# Nanobody mutations at the serine site of a Nocardia acyl carrier protein

A serine, following an aspartate at the start of a helix, marked the site studied on this Nocardia acyl carrier protein. Such proteins typically carry their phosphopantetheine arm on a conserved serine. The binder was a 117-residue nanobody. All structures and effects on binding came from computational prediction, and none was measured.

Target sequence: MTHNRIHTSSEVTDTVLRMFGTELDTEVRPHDAISDLSAIDSVKLMRLVTDLEDHYRISLDDDAVFTVTTVGDLIDLVSTTLDSQP

Starting nanobody: QVQLAESGGGLVQPGGSLRLSCSASGGQSQFRFFGWYRQAPGKQRELVASIIRSALQLTNYADSVKGRFTISRDNVEKRVYLEMNNLKPEDTAVYYCNALVGRREYWGQGTQVTVSS

Co-folded model of the target and the binder:
């Protein structure tokens, strides 16, 4: 029984914003363009993506990851991927 | 299986330039991340530059190479490049191509760069 799995849209939003905020040491909003976030770079973004995949035990579609432009796009991708799990 | 092959290394005088190339072959996966690392004799391998597969154009550079080195990629040819300008003796090292395919990491065999008079 996996009683620790709570994957609401609100929970995904809170998790993504917290992880971005912690990694970048700044407040992050869903509307923020990822490329405009101060201190963002290729290593930090890939770490964030990998950490989200580990946290949710999912595999994000590689082509979808590369179309993400805002933090909200990433939130939506995680939510959609969780919803398509059997 | 994915294979990475570096080329473009060599001997160059201080102030000179080199362009390293890395080509990826095998597999059907998209590469999330390419990196260039280097290792000088007796030193730890260090990240020099990296780039993600994205229109976001996110890169990363070691402080010691900022403004002198440029990483770029060709998504069509599955190649990554390192343009190295204003080379210094301390840039002497074996340069390794690194790639992430999904969650798996791959390394090339390395190419020697020597900056000497």
């Amino acid at each position: 029984m996996t009683h620790n799995r709570i994957h609401t849209s609100s929970e995904v939003t809170d998790t993504v914003l917290r992880m971005f905020g912690t990694e970048l040491d700044t407040e992050v909003r869903p509307h923020d363009a990822i490329s405009d976030l101060s201190a963002i770079d290729s290593v930090k973004l890939m770490r964030l993506v990998t950490d989200l995949e580990d946290h949710y035990r999912i595999s994000l579609d590689d082509d979808a990851v590369f179309t993400v432009t805002t933090v909200g796009d990433l939130i939506d991708l995680v939510s959609t991927t969780l919803d398509s799990q059997p | 299986q994915v294979q990475l092959a570096e080329s473009g290394g060599g001997l160059v005088q201080p102030g000179g330039s080199l362009r390293l190339s890395c080509s990826a072959s095998g597999g059907q996966s998209q590469f999330r991340f390419f990196g260039w690392y280097r290792q000088a004799p007796g030193k730890q391998r260090e990240l020099v530059a990296s780039i993600i597969r994205s229109a976001l154009q996110l890169t990363n550079y070691a402080d010691s190479v900022k403004g002198r080195f440029t990483i770029s990629r060709d998504n069509v040819e599955k190649r990554v490049y390192l343009e190295m300008n204003n080379l210094k003796p301390e840039d002497t090292a074996v340069y390794y191509c690194n790639a992430l395919v999904g969650r798996r990491e791959y390394w090339g065999q390395g190419t020697q760069v020597t900056v000497s008079s």

Residues were numbered sequentially along each chain, without an antibody numbering scheme. In the starting model, the binder's CDR2 lay against target Ser42 and nearby hydrophobic residues, while arginines from all three CDRs met acidic target side chains. Each variant was made from the current lead and compared with it.

## L58F

Adding L58F to the binder was predicted to weaken binding. Leu58, in CDR2, had packed against target Ile40, Asp41, Ser42 and Leu45. The variant could not be placed reliably, so a poor fit of the rigid phenyl ring in this pose was only a possible explanation.

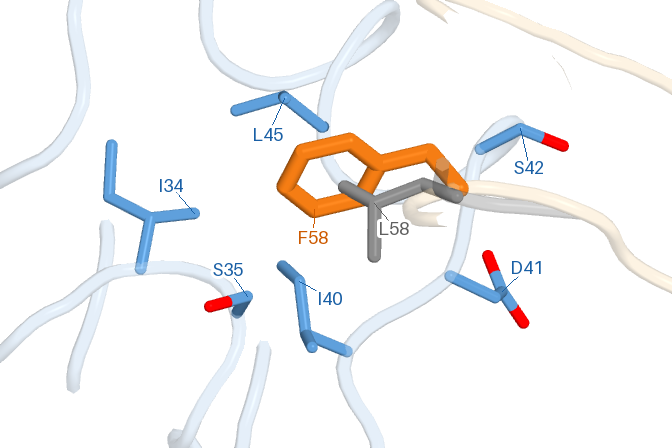
L58F overlaid on the earlier pose near target Ile40, Ser42 and Leu45, with the old side chain gray, the new one orange and target residues blue. Dashes in these pictures mark polar contacts in a single prediction; the text goes by what most predictions agree on, which may be fewer bonds.

## V101R

With V101R, predicted affinity rose, and this variant became the current lead. Val101, in CDR3, had made no consistent target contact, and the arginine only grazed target Asp62. Added positive charge may have suited this acidic surface, but so marginal a contact did not fully explain the gain.

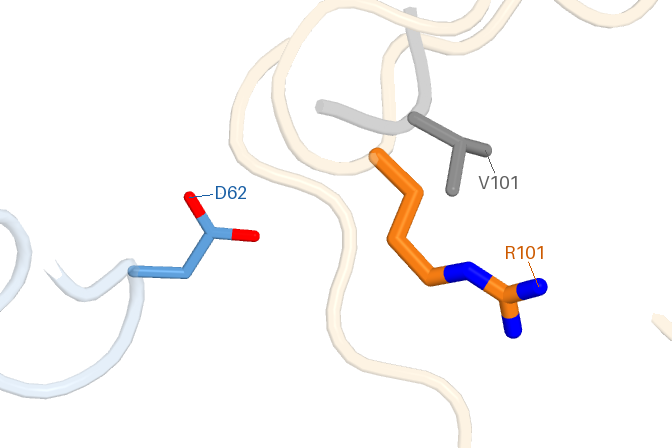
V101R beside target Asp62.

## F33E and S50N

F33E with S50N gave what was likely a much poorer binder. Phe33, in CDR1, had rested on target Met46, and Ser50, in CDR2, had hydrogen-bonded to target Ser42. No dependable pose emerged. A charge against methionine or a larger group beside the serine could each have been responsible.

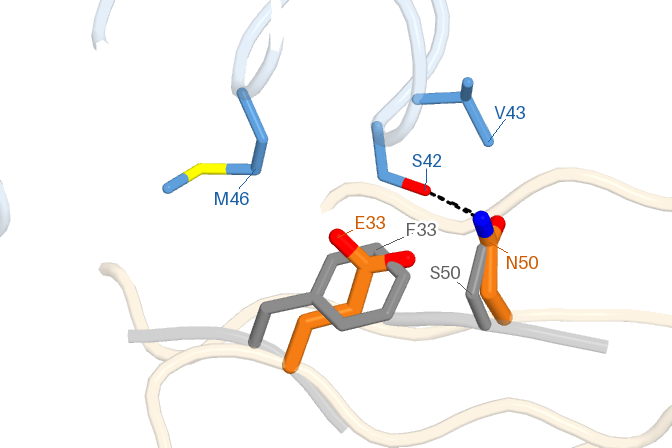
F33E and S50N with target Ser42, Val43 and Met46.

## F33Y and T59N

After F33Y and T59N, computed affinity was lower. The first added a hydroxyl to the ring touching target Met46. The second replaced a CDR2 threonine whose backbone hydrogen-bonded to that of target Ser42. The resulting pose was uncertain, and the two effects could not be separated.

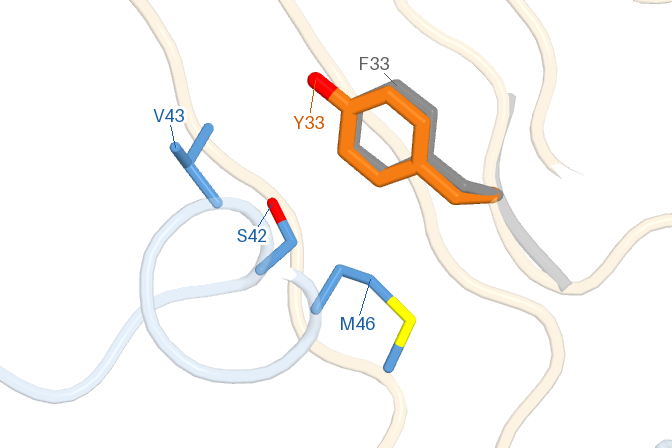
F33Y with target Ser42, Val43 and Met46.

## L56E and L58M

Where L56E and L58M were made, modelled affinity dropped sharply. In CDR2, Leu56 had packed on target Ile34 and Thr69, and Leu58 on the patch around target Leu45. The variant lacked a trustworthy pose. A carboxylate beside isoleucine was plausibly costly, although the flexible methionine may also have contributed.

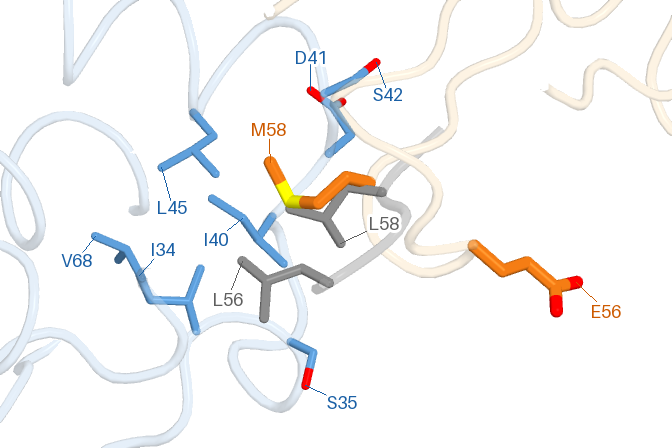
L56E and L58M overlaid on the earlier pose near target Ile34, Ile40 and Leu45.

## R103S

R103S was expected to weaken binding. Arg103, in CDR3, had formed salt bridges with target Glu53 and Asp54, whereas the short, neutral serine made no lasting contact. The backbone hydrogen bond from binder Gly102 to target Asp62 also disappeared, suggesting that the arginine helped hold the loop in place.

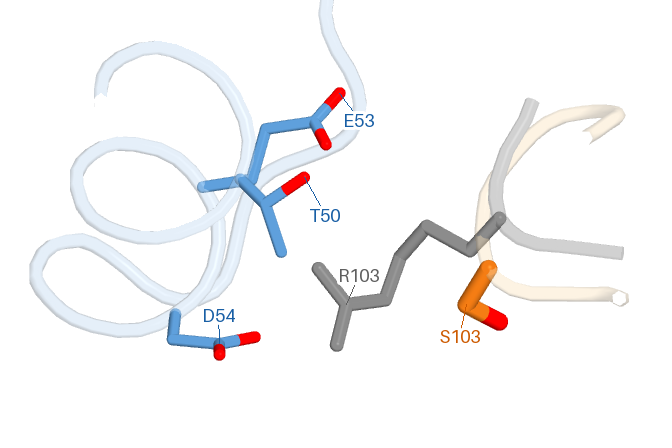
R103S with target Glu53 and Asp54.

## R53Y and L58K

When the binder carried R53Y and L58K, predicted affinity fell steeply. Arg53, in CDR2, had paired with target Asp63 and packed on target Phe66. Tyrosine removed its charge, while lysine brought a charge to the largely nonpolar patch beneath Leu58. With the pose unresolved, neither mutation could be singled out.

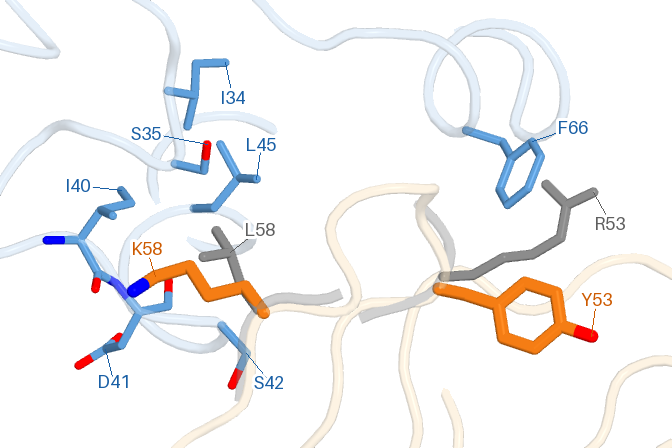
R53Y and L58K overlaid on the earlier pose near target Ile40, Leu45 and Phe66.

## L56R

L56R alone yielded what was likely a far weaker binder, with no reliable placement on the target. Together with the earlier glutamate variant, this suggested that the surface at target Ile34 and Thr69 suited leucine better than a charge of either sign.

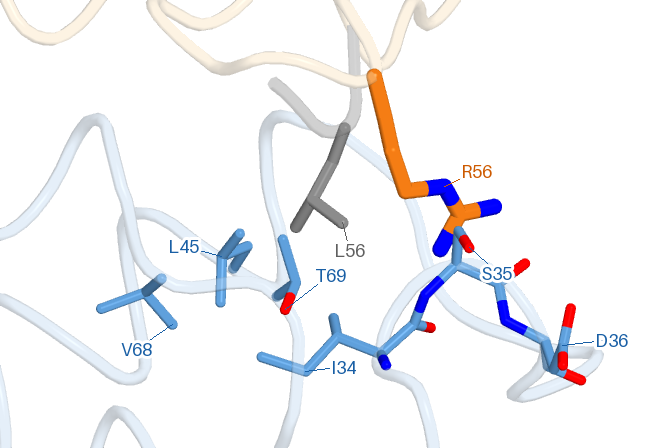
L56R overlaid on the earlier pose near target Ile34, Val68 and Thr69.

## G102P and R103K

After G102P and R103K, computed affinity was much lower. Proline restricts the backbone and lacks an amide hydrogen, so it may have broken the bond from binder Gly102 to target Asp62. Lysine kept the charge but may have bridged target Glu53 and Asp54 less well. The pose was too uncertain to check either idea.

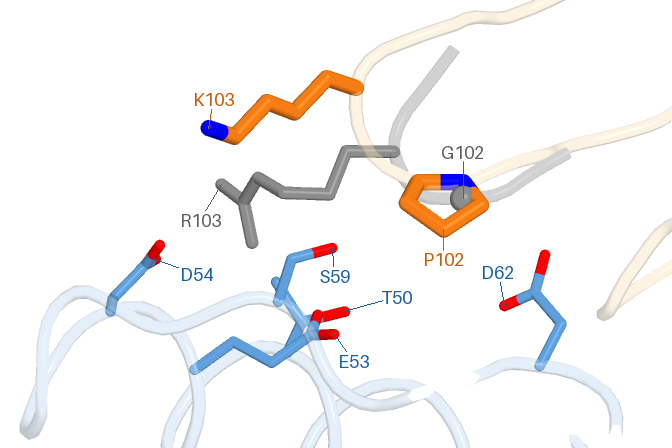
G102P and R103K with target Glu53, Asp54 and Asp62.

## I52P

Where I52P was made, modelled affinity declined heavily. Ile52, in CDR2, had packed against target Ser42, Leu45 and Met46 at the centre of the site. No convincing pose was obtained, but proline probably both reduced this packing and distorted the binder's backbone.

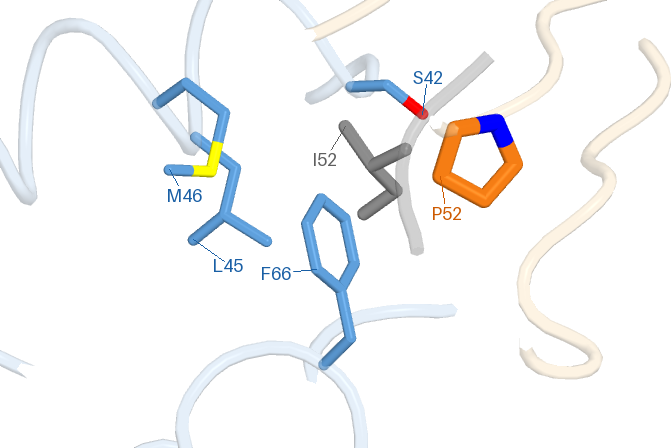
I52P with target Ser42, Leu45 and Met46.

## T59I and R103Y

Adding T59I and R103Y was predicted to loosen binding. Binder Ile59 only brushed target Asp41 and Ser42, losing threonine's backbone hydrogen bond. Binder Tyr103 packed on target Glu53 and Ser59 and hydrogen-bonded to the backbone of target Ile58. These contacts apparently did not offset the combined loss of that bond and the arginine's salt bridges.

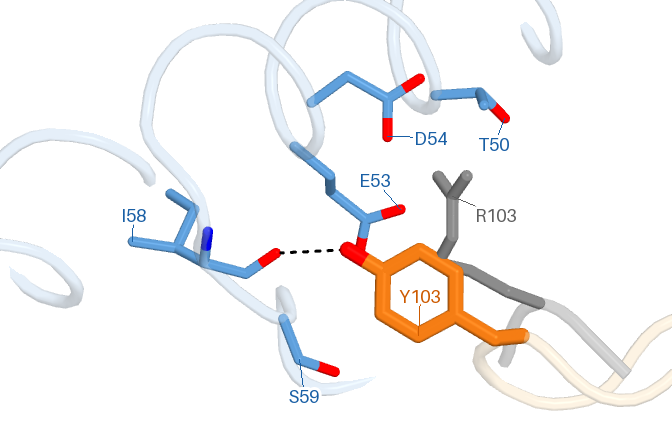
R103Y with target Glu53, Asp54, Ile58 and Ser59.

## S54M and L58Y

With S54M and L58Y, predicted affinity rose greatly, and both were carried forward. In CDR2, Ser54 had touched target Phe66, whereas methionine reached the hydrophobic cluster of target Leu45, Val65 and Val68. Tyr58 kept leucine's packing on target Ile40, Ser42 and Leu45, added Ile34 and Ser35, and hydrogen-bonded to the Ser35 backbone.

Nearby, binder Ala55 gained a backbone hydrogen bond with target Val68 and packing on Thr69, and binder Gln30 met target Phe66. Binder Arg32, Arg53 and Leu56 lost their contacts with target Met46, Asp63 and Ile34, respectively. Tyrosine's hydroxyl might explain the contrast with L58F, but the accompanying methionine prevented assigning credit to either mutation.

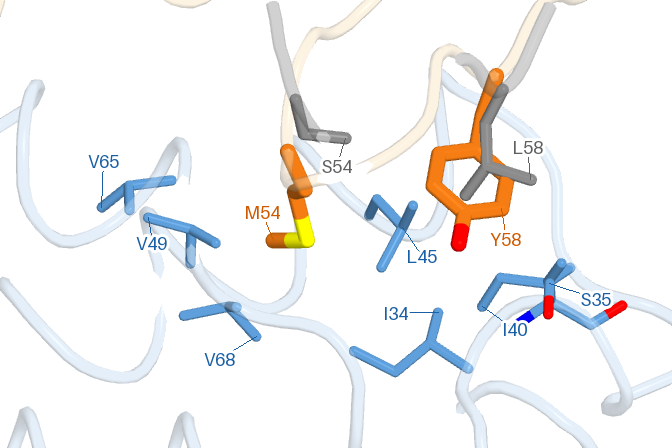
S54M and L58Y with target Ile34, Ser35, Leu45, Val65 and Val68.

## I52M

I52M gave what was likely a tighter binder, which became the current lead. Met52 retained isoleucine's contacts with target Ser42, Leu45 and Met46 and extended to Val49. The longer, unbranched side chain probably covered the nonpolar face of this helix more fully.

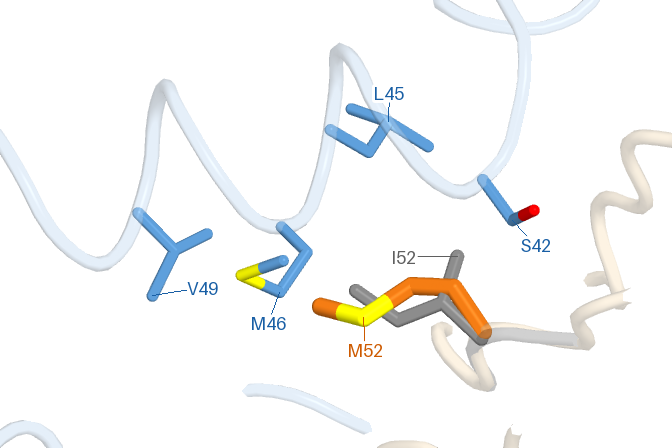
I52M with target Ser42, Leu45, Met46 and Val49.

## R53M and M54S

After R53M and M54S, computed affinity was far lower, and the pose shifted. Binder Met53 lost arginine's packing on target Phe66, and Ser54 left the hydrophobic cluster to graze target Asp63. Binder Gln30 also left Phe66, and Ala55 lost its backbone bonds to target Phe66 and Val68, although Arg32 regained target Met46. This was consistent with Met54 anchoring the loop, but R53M confounded the comparison.

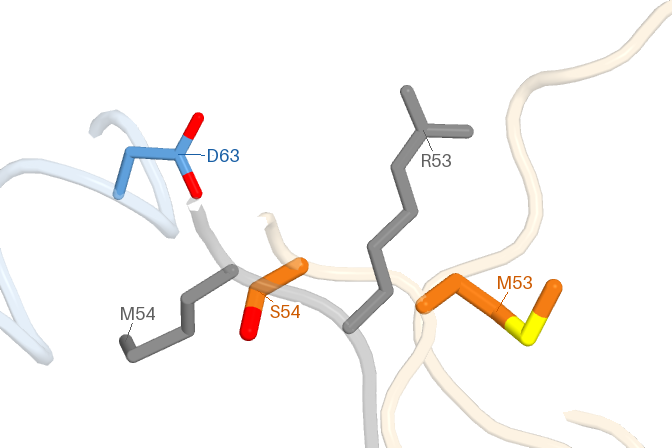
R53M and M54S near target Asp63, with the previous binder overlaid on the new pose.

## F33T and I51L

Where F33T and I51L were made, modelled affinity fell markedly. Binder Thr33 still touched target Met46 but lost the ring's contact with Ser42. At CDR2 position 51, both side chains scarcely reached target Ser42, and binder Arg32 gained packing on target Val65. Lost aromatic bulk was a plausible cause, though I51L could have altered the loop's support.

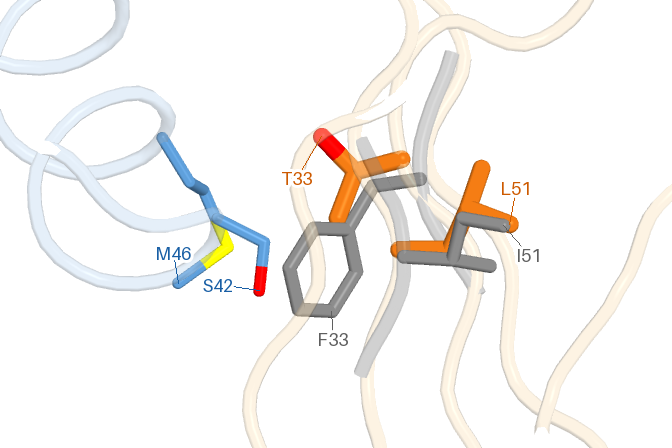
F33T and I51L with target Ser42 and Met46.

## R32D

R32D was expected to make binding much weaker. Arg32, in CDR1, had formed salt bridges with target Glu53 and Asp62 and hydrogen-bonded to the backbone of target Leu60. The variant had no well-defined pose, but an aspartate would probably have been repelled by both carboxylates.

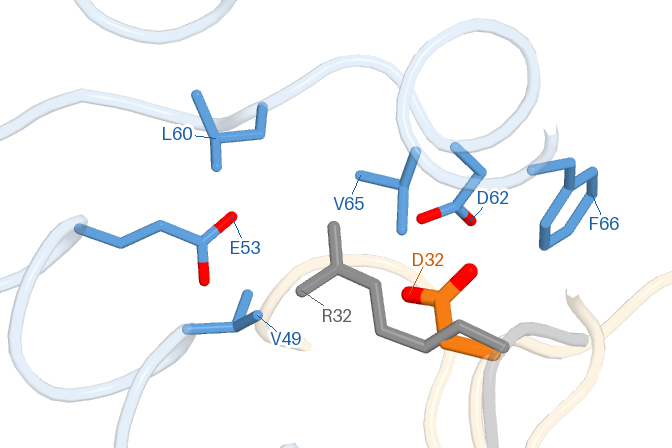
R32D overlaid on the earlier pose near target Glu53, Leu60 and Asp62.

## The final design and the target's preferences

The best design combined V101R, S54M, L58Y and I52M. It had a confidently modelled interface and far stronger predicted binding than the starting nanobody.

Final nanobody: QVQLAESGGGLVQPGGSLRLSCSASGGQSQFRFFGWYRQAPGKQRELVASIMRMALQYTNYADSVKGRFTISRDNVEKRVYLEMNNLKPEDTAVYYCNALRGRREYWGQGTQVTVSS

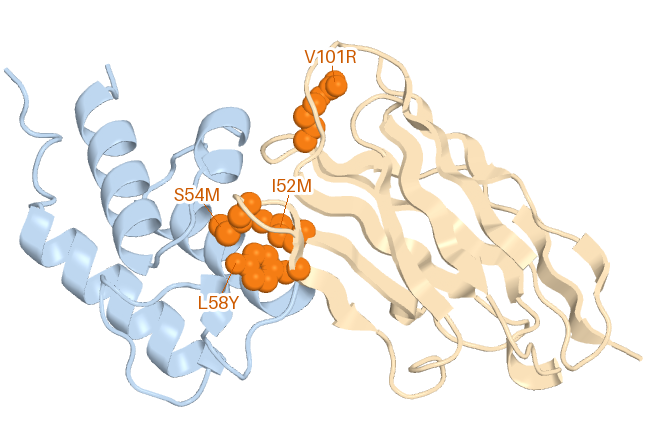
The final complex, with the target pale blue, the binder pale orange and side chains differing from the start as orange spheres.

The predictions favored long hydrophobic side chains in CDR2: binder Met52 against target Leu45, Met46 and Val49, and Met54 against target Leu45, Val65 and Val68. Met54 was favored together with Tyr58, which combined packing with a hydrogen bond to the backbone of target Ser35. Around target Ser42, they supported keeping binder Phe33, Ser50 and Thr59, although these were changed only in paired mutations.

At the acidic patch of target Glu53, Asp54 and Asp62, the predictions favored arginine at binder positions 32 and 103, with Gly102 retained and a less clearly explained benefit from Arg101. They disfavored an acid at binder position 32, loss of Arg103, proline at 52 and arginine at 56. Evidence against glutamate at 33 or 56, lysine at 58 and proline at 102 came only from double mutants.